# Reading an antibody interface on an actinomycete heme-binding protein

The antibody Fv studied here covers a patch of loops and helices on a heme-binding protein from Actinomycetes. The patch mixes positively charged arginines with prolines and aromatic side chains.

Target sequence: MSAAVRYSGRWSASAYERHRDRLLAAVEAAGLHPVGQPRWLRFDPPFTPWFLRHNEVVVDVAEPTQP

Starting Fv: VH: QVQLVQSGAEVKKPGSSVKVSCKASGGTFSRDLVSWVRQAPGQGLEWMGWITAILGTTNYAQKFQGRVIITADESSNTAYMELNSLKSEDTAVYYCAKALWLYDPEDGGYDPHGLDIWGQGTMVTVSS VL: DIVLTQTPLSLPVSLGDQASISCRSSQSLLDDDGDTELHWYLQKPGQSPKLLIYKVSNRYSGVPDRFSGSGSGTDFTLKISRVEAEDLGVYFCSQISNPGFSTFGAGTKLELK

Here is the predicted structure of the unmutated complex.
Amino acid sequence: MSAAVRYSGRWSASAYERHRDRLLAAVEAAGLHPVGQPRWLRFDPPFTPWFLRHNEVVVDVAEPTQP
Amino acid sequence: QVQLVQSGAEVKKPGSSVKVSCKASGGTFSRDLVSWVRQAPGQGLEWMGWITAILGTTNYAQKFQGRVIITADESSNTAYMELNSLKSEDTAVYYCAKALWLYDPEDGGYDPHGLDIWGQGTMVTVSS
Amino acid sequence: DIVLTQTPLSLPVSLGDQASISCRSSQSLLDDDGDTELHWYLQKPGQSPKLLIYKVSNRYSGVPDRFSGSGSGTDFTLKISRVEAEDLGVYFCSQISNPGFSTFGAGTKLELK
Repeated sequence: MSAAVRYSGRWSASAYERHRDRLLAAVEAAGLHPVGQPRWLRFDPPFTPWFLRHNEVVVDVAEPTQP
Repeated sequence: QVQLVQSGAEVKKPGSSVKVSCKASGGTFSRDLVSWVRQAPGQGLEWMGWITAILGTTNYAQKFQGRVIITADESSNTAYMELNSLKSEDTAVYYCAKALWLYDPEDGGYDPHGLDIWGQGTMVTVSS
Repeated sequence: DIVLTQTPLSLPVSLGDQASISCRSSQSLLDDDGDTELHWYLQKPGQSPKLLIYKVSNRYSGVPDRFSGSGSGTDFTLKISRVEAEDLGVYFCSQISNPGFSTFGAGTKLELK
């Protein structure tokens, strides 16, 4: 089972980190636990304008019992 | 160096359409972001829209939605801008321009940063 | 749409003067990546526009170092340290923001007194 966030924008480390952190916070708020490292998926070729890019951050999650 | 050469001046009647061509020489449009910008006499620059040649994706300014069609033909290395339902207010010089692409090591790719190569402009006059 | 307001609309100068042109945006141009796609163009009489400055402060190739750009957020400035005759014309700021919409300022005409 995985959780993901999709975003548009540049392939900068700072943008990845912001969306990664938002994803991890949302996973925790949902009562799930992240498993392993988040993955950065970049779907577009190198000359795609940053505002047209499809990017995702994906992390595997554990299925805990919600409190 | 890429040069953008546009089609010649046109005189049109209200209600008709115009299609302006923009041919790249010394390079290709295959990886370019091509924008169309117009300038009415004595006025400023007005962005109309762009096309990405690699994706075939277009985006238009809201003012021109439904009236403008931007296309590209990779086999002829030419971009086109068609403006329909012409009015006297559409009298302007129409420019095509391509994006400046710079490599960004942090990004690992190329990003567009403004319009570095412009065509010579095409005067379109709309009069009855 | 993001509105760019340039001031002044006309800037009379003598050759050798310093010139300063303002561009103010209706909303912040700082994007989610920490970048600002605010650019400056010069259009000389009878010519197509030419790129001068990209991303606020970067001079385009071949642009003399008497041109400098600065600013952040909503307020941006183009400065010319010593105006030369070849600098006369109309200066435009422009922006592009997500999802790829662009706008221009109305222009500032740099002209001799």

All structures and binding effects described here come from computation, and none has been measured. H: and L: mark heavy- and light-chain residues, numbered sequentially along each chain; target residues have no prefix. Each round alters the template, meaning the best design so far.

## Round 1: tryptophan in place of L:Asp32, leucine in place of L:Asp35, aspartate in place of L:Gly100

Q: The L:Asp32 backbone hydrogen-bonds to Arg18, L:Asp35 forms a salt bridge with Arg10, and L:Gly100 grazes Phe51. Can this variant out-bind the template?

A: No, a tie is predicted, so the template stays. L:Trp32 adds packing against Arg18 and His19, L:Asp100 meets Phe51 and Leu52, and L:Leu35 rests on Arg10. Extra packing may offset the lost salt bridge.

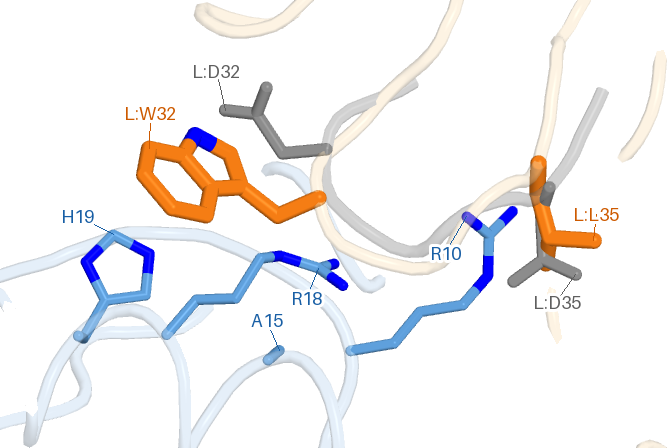
Tryptophan in place of L:Asp32 and leucine in place of L:Asp35 near Arg10 and Arg18, with old side chains gray, new ones orange and target residues blue. In every panel, a dashed line is a polar contact in that particular model; the text goes by what most predictions agree on, which may be fewer bonds.

## Round 2: alanine in place of H:Pro112, arginine in place of L:Ile96

Q: H:Pro112 lies against Pro49 and Trp50, and L:Ile96 against Phe51. Would these swaps be an upgrade for binding?

A: No, a predicted downgrade, and both are dropped. No reliable bound arrangement emerges, so contacts cannot explain the loss.

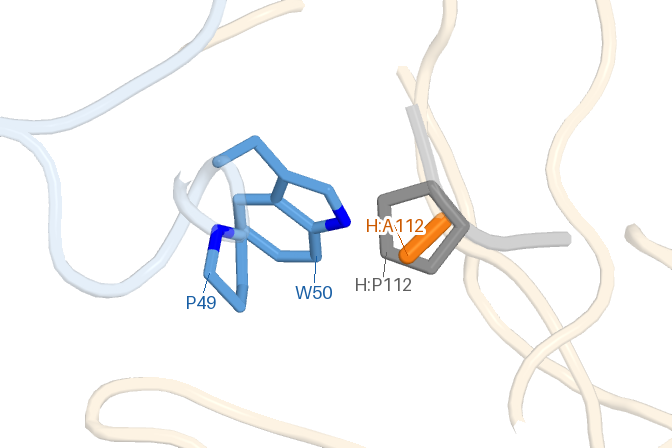
Alanine in place of H:Pro112, beside Pro49 and Trp50.

## Round 3: asparagine in place of H:Asp111, lysine in place of L:Pro99

Q: H:Asp111 forms salt bridges with Arg10 and Arg53, while L:Pro99 brushes Phe51. Is the pair favourable or unfavourable for binding?

A: Favourable in the prediction, and it enters the template. H:Asn111 packs against Trp50 and hydrogen-bonds to its backbone and to Arg53, while H:Asp104 now pairs with Arg10. L:Lys99 remains peripheral. An amide can donate a hydrogen bond where a carboxylate cannot, which may contribute, though neither substitution is tested alone.

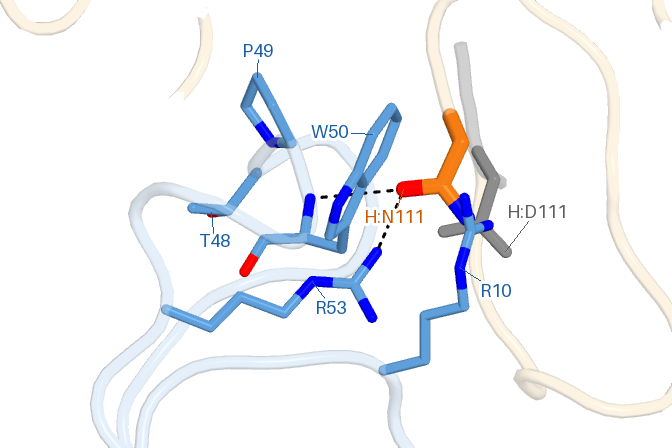
Asparagine in place of H:Asp111, with Arg10, Trp50 and Arg53.

## Round 4: arginine in place of H:Gly108, tyrosine in place of L:Asp32

Q: H:Gly108 skims Trp11, and the L:Asp32 backbone bonds to Arg18. Is this variant expected to keep, gain or lose binding?

A: Expected to keep it; the template stands. L:Tyr32 trades the hydrogen bond for packing against Arg18. H:Arg108 approaches Arg42, where repulsion could cancel any benefit.

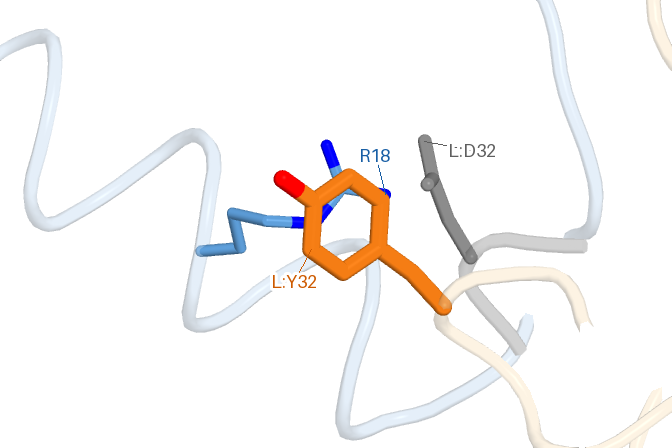
Tyrosine in place of L:Asp32, beside Arg18.

## Round 5: proline in place of H:Glu106, threonine in place of H:Pro112

Q: H:Glu106 lightly touches Trp11 through Ala13, and H:Pro112 sits against Pro49 and Trp50. Can this variant beat the template?

A: No, it is predicted to fall far short and is discarded. Its placement is too uncertain to read contacts, though removing H:Pro112 again accompanies a loss.

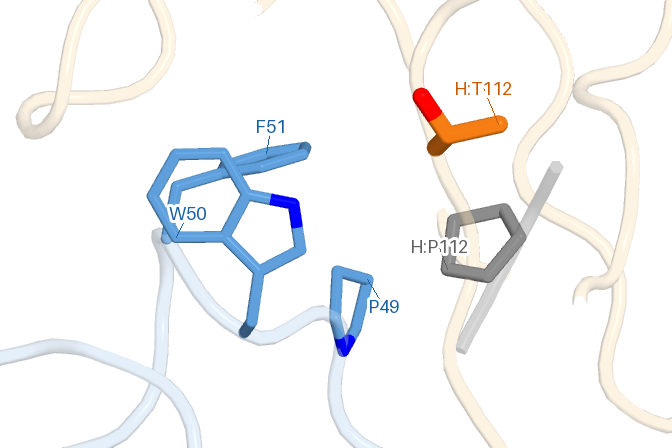
Threonine in place of H:Pro112, near Pro49, Trp50 and Phe51.

## Round 6: phenylalanine in place of H:Leu55, alanine in place of H:Tyr110, arginine in place of L:Lys99

Q: H:Tyr110 touches Phe47 and bonds through its backbone to Pro46 and Arg53. H:Leu55 grazes Leu52, and L:Lys99 grazes Phe51. Suppose someone makes these swaps: is that an upgrade?

A: No, more of a wash as modelled, leaving the template unchanged. H:Phe55 reaches Thr48, and L:Arg99 stays marginal. H:Ala110 keeps the tyrosine's contacts, suggesting that this position works mainly through its backbone.

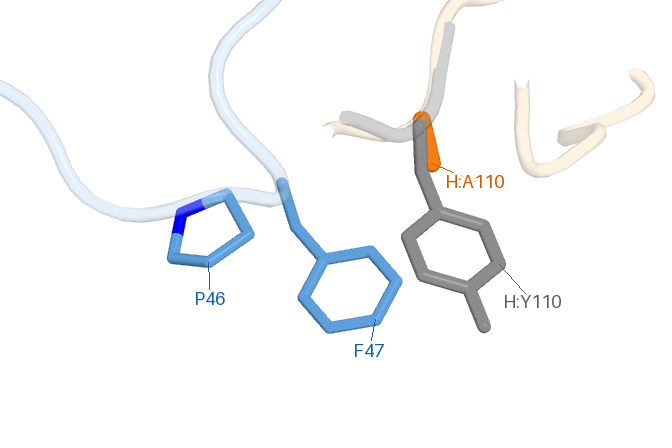
Alanine in place of H:Tyr110, beside Pro46 and Phe47.

## Round 7: leucine in place of H:Pro112, glutamine in place of L:Gly100

Q: H:Pro112 contacts Pro49 and Trp50, while L:Gly100 hardly reaches Phe51. Are these substitutions favourable or unfavourable?

A: Unfavourable for predicted binding, so neither is kept. H:Leu112 meets Phe51 instead, L:Gln100 finds no lasting partner, and H:Asn111 loses its bond to Trp50. Proline's rigid ring may hold this loop in register.

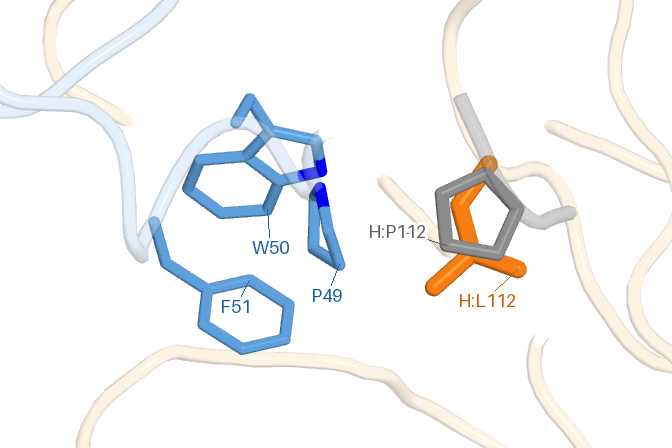
Leucine in place of H:Pro112, with Pro49, Trp50 and Phe51.

## Round 8: isoleucine in place of H:Thr52, glutamate in place of H:Asn111

Q: H:Thr52 brushes Pro49 and Leu52; H:Asn111 bonds to Trp50 and Arg53. Should we expect binding to hold, rise or fall?

A: It is expected to fall, and the template remains. H:Ile52 packs against Pro49. H:Glu111 pairs with Arg10 and Arg53 but lacks the bond to Trp50's backbone, while H:Asp104 releases Arg10. Added charge here may disturb more than it supplies.

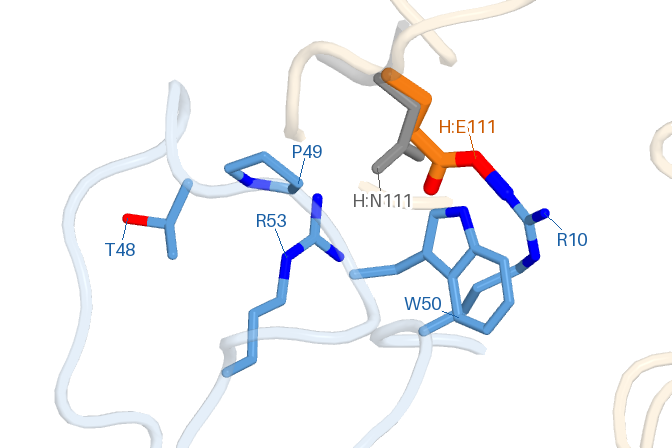
Glutamate in place of H:Asn111, among Arg10, Trp50 and Arg53.

## Round 9: leucine in place of H:Trp101, lysine in place of H:Asn111

Q: H:Trp101 leans on Phe47 and Pro49, and H:Asn111 links Trp50 and Arg53. Can this variant out-bind the template?

A: No, it falls short in the prediction and is set aside. Without a dependable model of the complex, repulsion between the lysine and nearby target arginines is only a guess.

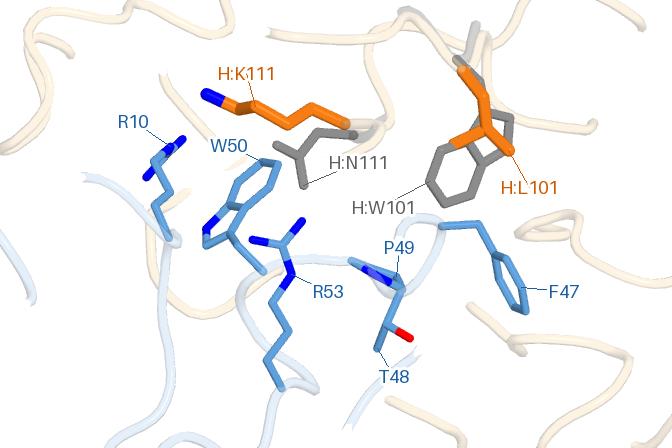
Lysine in place of H:Asn111 and leucine in place of H:Trp101, with Phe47, Trp50 and Arg53.

## Round 10: leucine in place of H:Trp101, asparagine in place of H:Asp104, tyrosine in place of L:Asn98

Q: H:Trp101 covers Phe47 and Pro49, H:Asp104 pairs with Arg10, and L:Asn98 hydrogen-bonds to Trp50. Would replacing them upgrade binding?

A: No, a computed wash; the template holds. Both heavy-chain positions disengage, while L:Tyr98 packs against Gly9 and Trp50 and bonds to Arg10's backbone. Gains may balance losses. Since H:Leu101 is tolerated here, lysine becomes the likelier culprit in round 9.

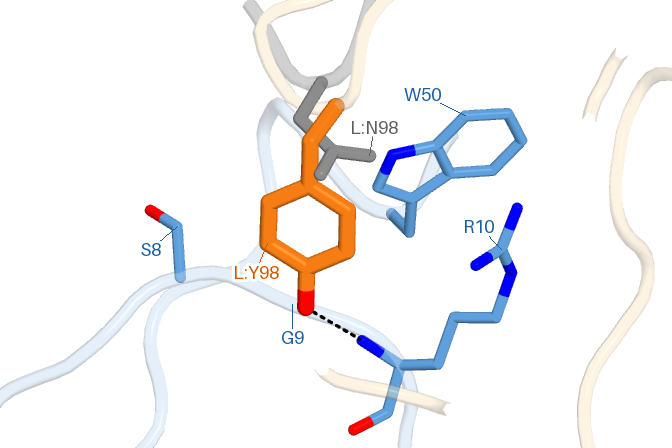
Tyrosine in place of L:Asn98, near Gly9, Arg10 and Trp50.

## Round 11: tyrosine in place of L:Ile96, tryptophan in place of L:Lys99, tyrosine in place of L:Gly100

Q: L:Ile96 rests on Trp50, and the other two skim Phe51. Are these aromatics favourable or unfavourable for binding?

A: Unfavourable as modelled, and none is retained. L:Trp99 and L:Tyr100 engage Phe51, but L:Tyr96 has no stable contact, and H:Pro112 and L:Glu37 leave Trp50. Covering Phe51 apparently cannot repay loosening the hold on Trp50.

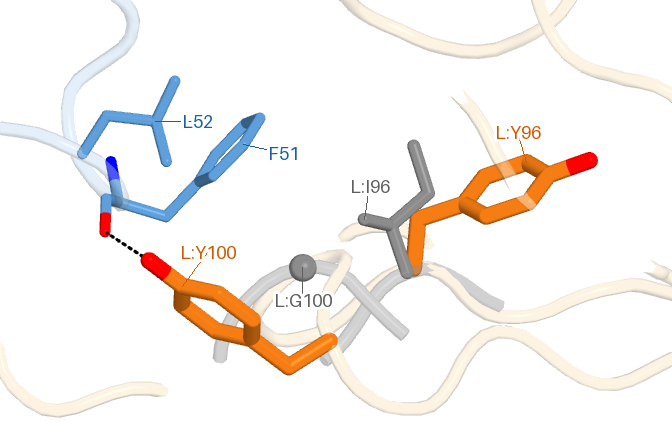
Tyrosines in place of L:Gly100 and L:Ile96 near Phe51 and Leu52, with the old binder overlaid on the new pose.

## Round 12: tyrosine in place of L:Asp35, leucine in place of L:Ile96, phenylalanine in place of L:Asn98

Q: L:Asp35 pairs with Arg10, while L:Ile96 and L:Asn98 contact Trp50. Is this variant likely to keep, gain or lose binding?

A: It is predicted to gain, and becomes the template. L:Tyr35 lies against Arg10, L:Leu96 spans Trp50 and Phe51, and L:Phe98 covers Gly9 and Trp50. Together, their packing seems to outweigh lost polar contacts, including salt bridges to Arg10 and the bond from H:Asn111 to Trp50.

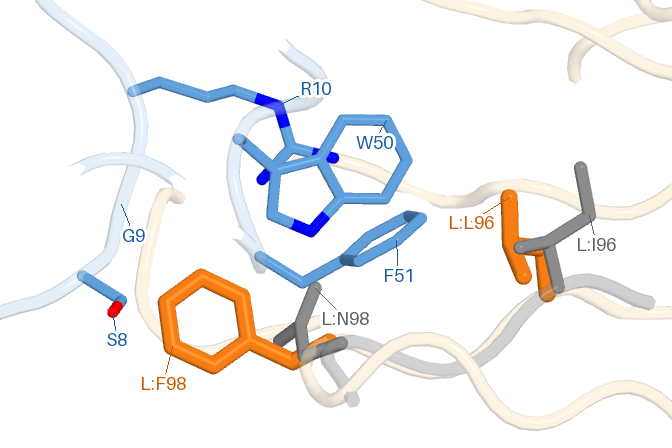
Phenylalanine in place of L:Asn98 and leucine in place of L:Ile96, with Gly9, Trp50 and Phe51.

## Round 13: alanine in place of H:Thr58, glutamine in place of H:Trp101

Q: H:Thr58 has no consistent target contact, whereas H:Trp101 spans Phe47, Thr48 and Pro49. Can this variant surpass the template?

A: Yes, by prediction it can, and both substitutions carry forward. H:Ala58 stays disengaged and H:Gln101 only grazes Phe47, so their own contacts do not explain it. The benefit may be indirect: H:Ile54 reaches Phe47, and H:Asn111 regains its bond to Trp50.

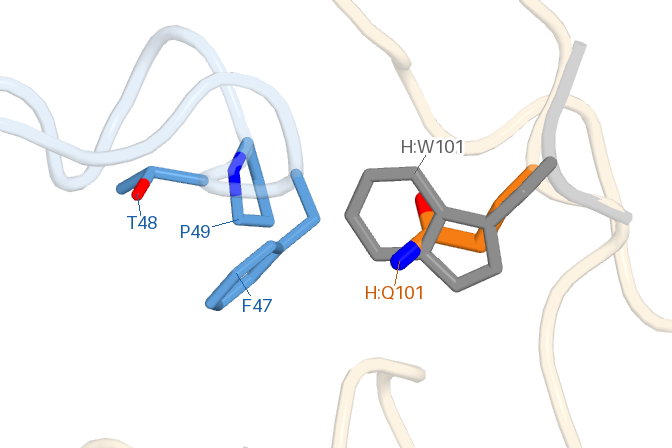
Glutamine in place of H:Trp101, beside Phe47, Thr48 and Pro49.

## Round 14: threonine in place of H:Asp107, threonine in place of L:Phe98

Q: H:Asp107 bonds to Trp11's backbone and pairs with Arg53; L:Phe98 covers Gly9 and Trp50. Would two threonines be an upgrade?

A: No, a large predicted downgrade, and both are rejected. H:Thr107 merely touches Ser12, and L:Thr98 keeps Trp50 but loses Gly9. Threonine probably replaces neither the acid's charge nor the ring's reach.

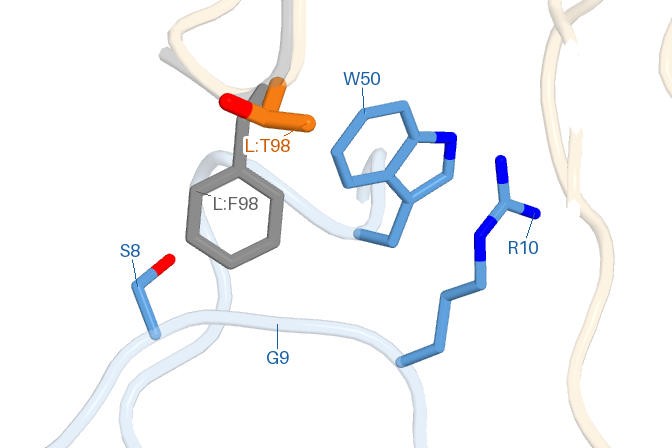
Threonine in place of L:Phe98, near Gly9 and Trp50.

## Round 15: glutamate in place of L:Asp33, histidine in place of L:Leu96

Q: L:Asp33 pairs with Arg10 and Arg18 and bonds to Arg10's backbone. L:Leu96 touches Trp50 and Phe51. Is the exchange favourable or unfavourable?

A: Strongly unfavourable in the computation; the template stays. L:Glu33 keeps the salt bridges but loses the backbone bond, L:His96 loses Phe51, and L:Phe98 slips off Gly9. A longer acid and a polar ring may each spoil a close fit.

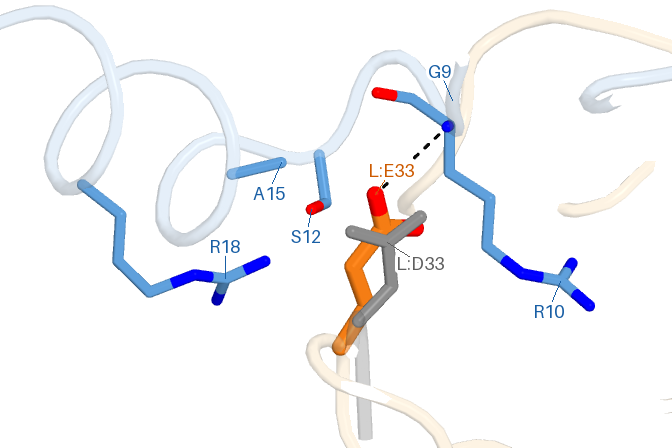
Glutamate in place of L:Asp33, with Arg10, Ala15 and Arg18.

## Round 16: isoleucine in place of H:Thr52, serine in place of H:Thr57, leucine in place of L:Asp32

Q: H:Thr52 grazes Pro49 and Leu52, H:Thr57 presses on Leu52, and the L:Asp32 backbone bonds to Arg18. Is binding expected to be kept, gained or lost?

A: A loss is expected, so none carries forward. H:Ile52 packs against Pro49 and L:Leu32 against Arg18, but H:Ser57 scarcely reaches Leu52. L:Asp33 also loses its polar links to Arg10, which may cost more than the new packing returns.

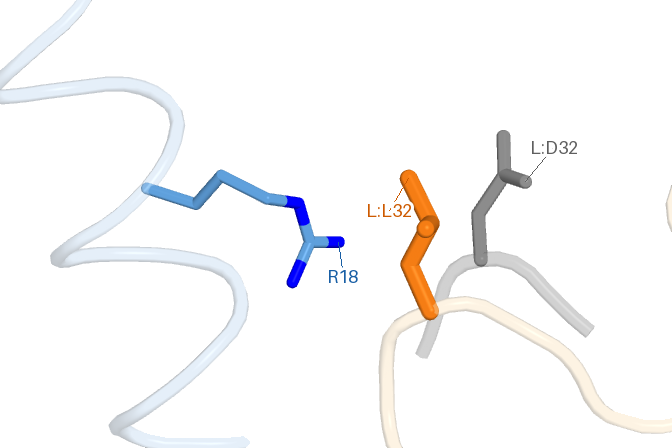
Leucine in place of L:Asp32, beside Arg18.

## Round 17: aspartate in place of L:Tyr35, isoleucine in place of L:Lys99

Q: L:Tyr35 lies on Arg10, and L:Lys99 brushes Phe51. Can this variant out-bind the template?

A: No, it is modelled as far weaker and is dropped. L:Asp35 restores a salt bridge to Arg10 and L:Ile99 stays marginal, but L:Asp33 and H:Asn111 lose their bonds to the target backbone. Tyrosine may better support those neighbours in this template.

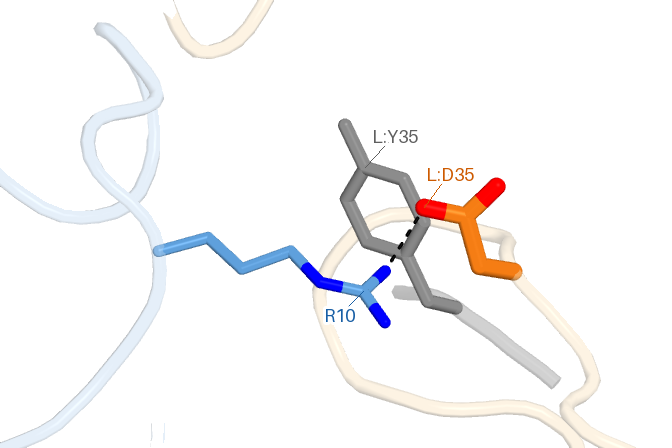
Aspartate in place of L:Tyr35, beside Arg10.

## Round 18: lysine in place of H:Arg31, glutamate in place of H:Asn111, aspartate in place of L:Tyr35

Q: H:Arg31 touches Phe47, H:Asn111 bonds to Trp50 and Arg53, and L:Tyr35 covers Arg10. Suppose all three are swapped: is that an upgrade?

A: No, a steep predicted downgrade, and the template stands. H:Lys31 still touches Phe47 and both acids pair with Arg10, but the asparagine's hydrogen bonds vanish. Simply crowding acids around Arg10 appears unhelpful.

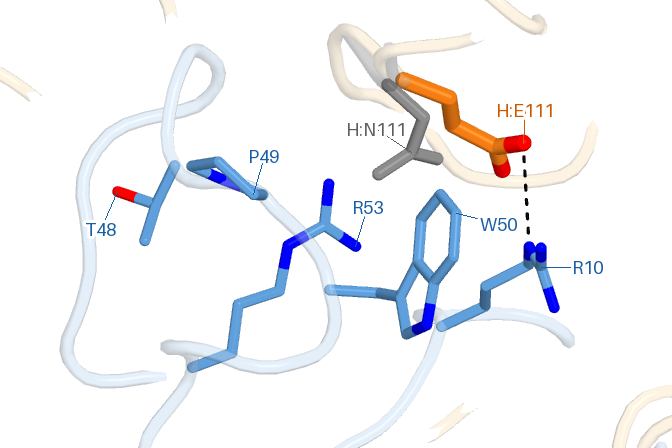
Glutamate in place of H:Asn111, with Arg10, Trp50 and Arg53.

## The resulting design and what the target wants

The best design comes from round 13: VH: QVQLVQSGAEVKKPGSSVKVSCKASGGTFSRDLVSWVRQAPGQGLEWMGWITAILGTANYAQKFQGRVIITADESSNTAYMELNSLKSEDTAVYYCAKALQLYDPEDGGYNPHGLDIWGQGTMVTVSS VL: DIVLTQTPLSLPVSLGDQASISCRSSQSLLDDDGYTELHWYLQKPGQSPKLLIYKVSNRYSGVPDRFSGSGSGTDFTLKISRVEAEDLGVYFCSQLSFKGFSTFGAGTKLELK

It carries H:Ala58, H:Gln101, H:Asn111, L:Tyr35, L:Leu96, L:Phe98 and L:Lys99. Its predicted binding is far better than the starting Fv's, with moderate confidence in the modelled interface.

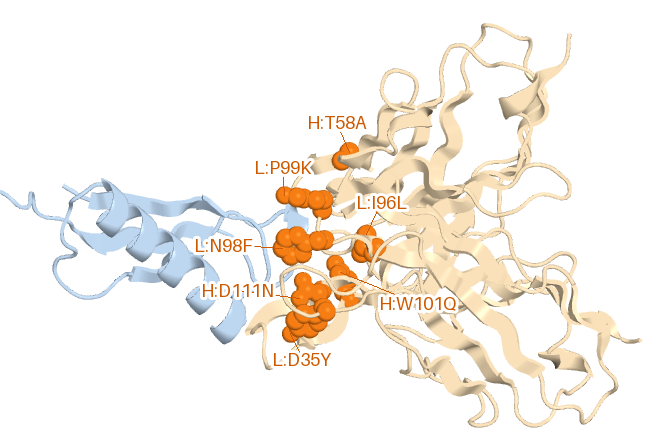
The whole final complex, with the target pale blue, the binder pale orange and side chains that differ from the start as orange spheres.

Because substitutions always come in groups, preferences at single positions are inferences. Around Pro49, Trp50 and Phe51, the predictions favour a fitted nonpolar surface: rigid H:Pro112, aliphatic L:Leu96 and aromatic L:Phe98. Beside it, they favour the neutral amide of H:Asn111, bonding to Arg53 and the Trp50 backbone.

At the arginines, they favour short acids that also reach the target backbone, L:Asp33 and H:Asp107, with the ring of L:Tyr35 against Arg10. The large rings of H:Trp101 and H:Tyr110 appear dispensable.

The predictions argue against replacing H:Pro112, putting a charge in place of H:Asn111, restoring an acid in place of L:Tyr35, or introducing charged or polar aromatic side chains at the L:Leu96 position. Extra salt bridges and bulk look unpromising wherever they cost the close fit around Trp50 and Arg10.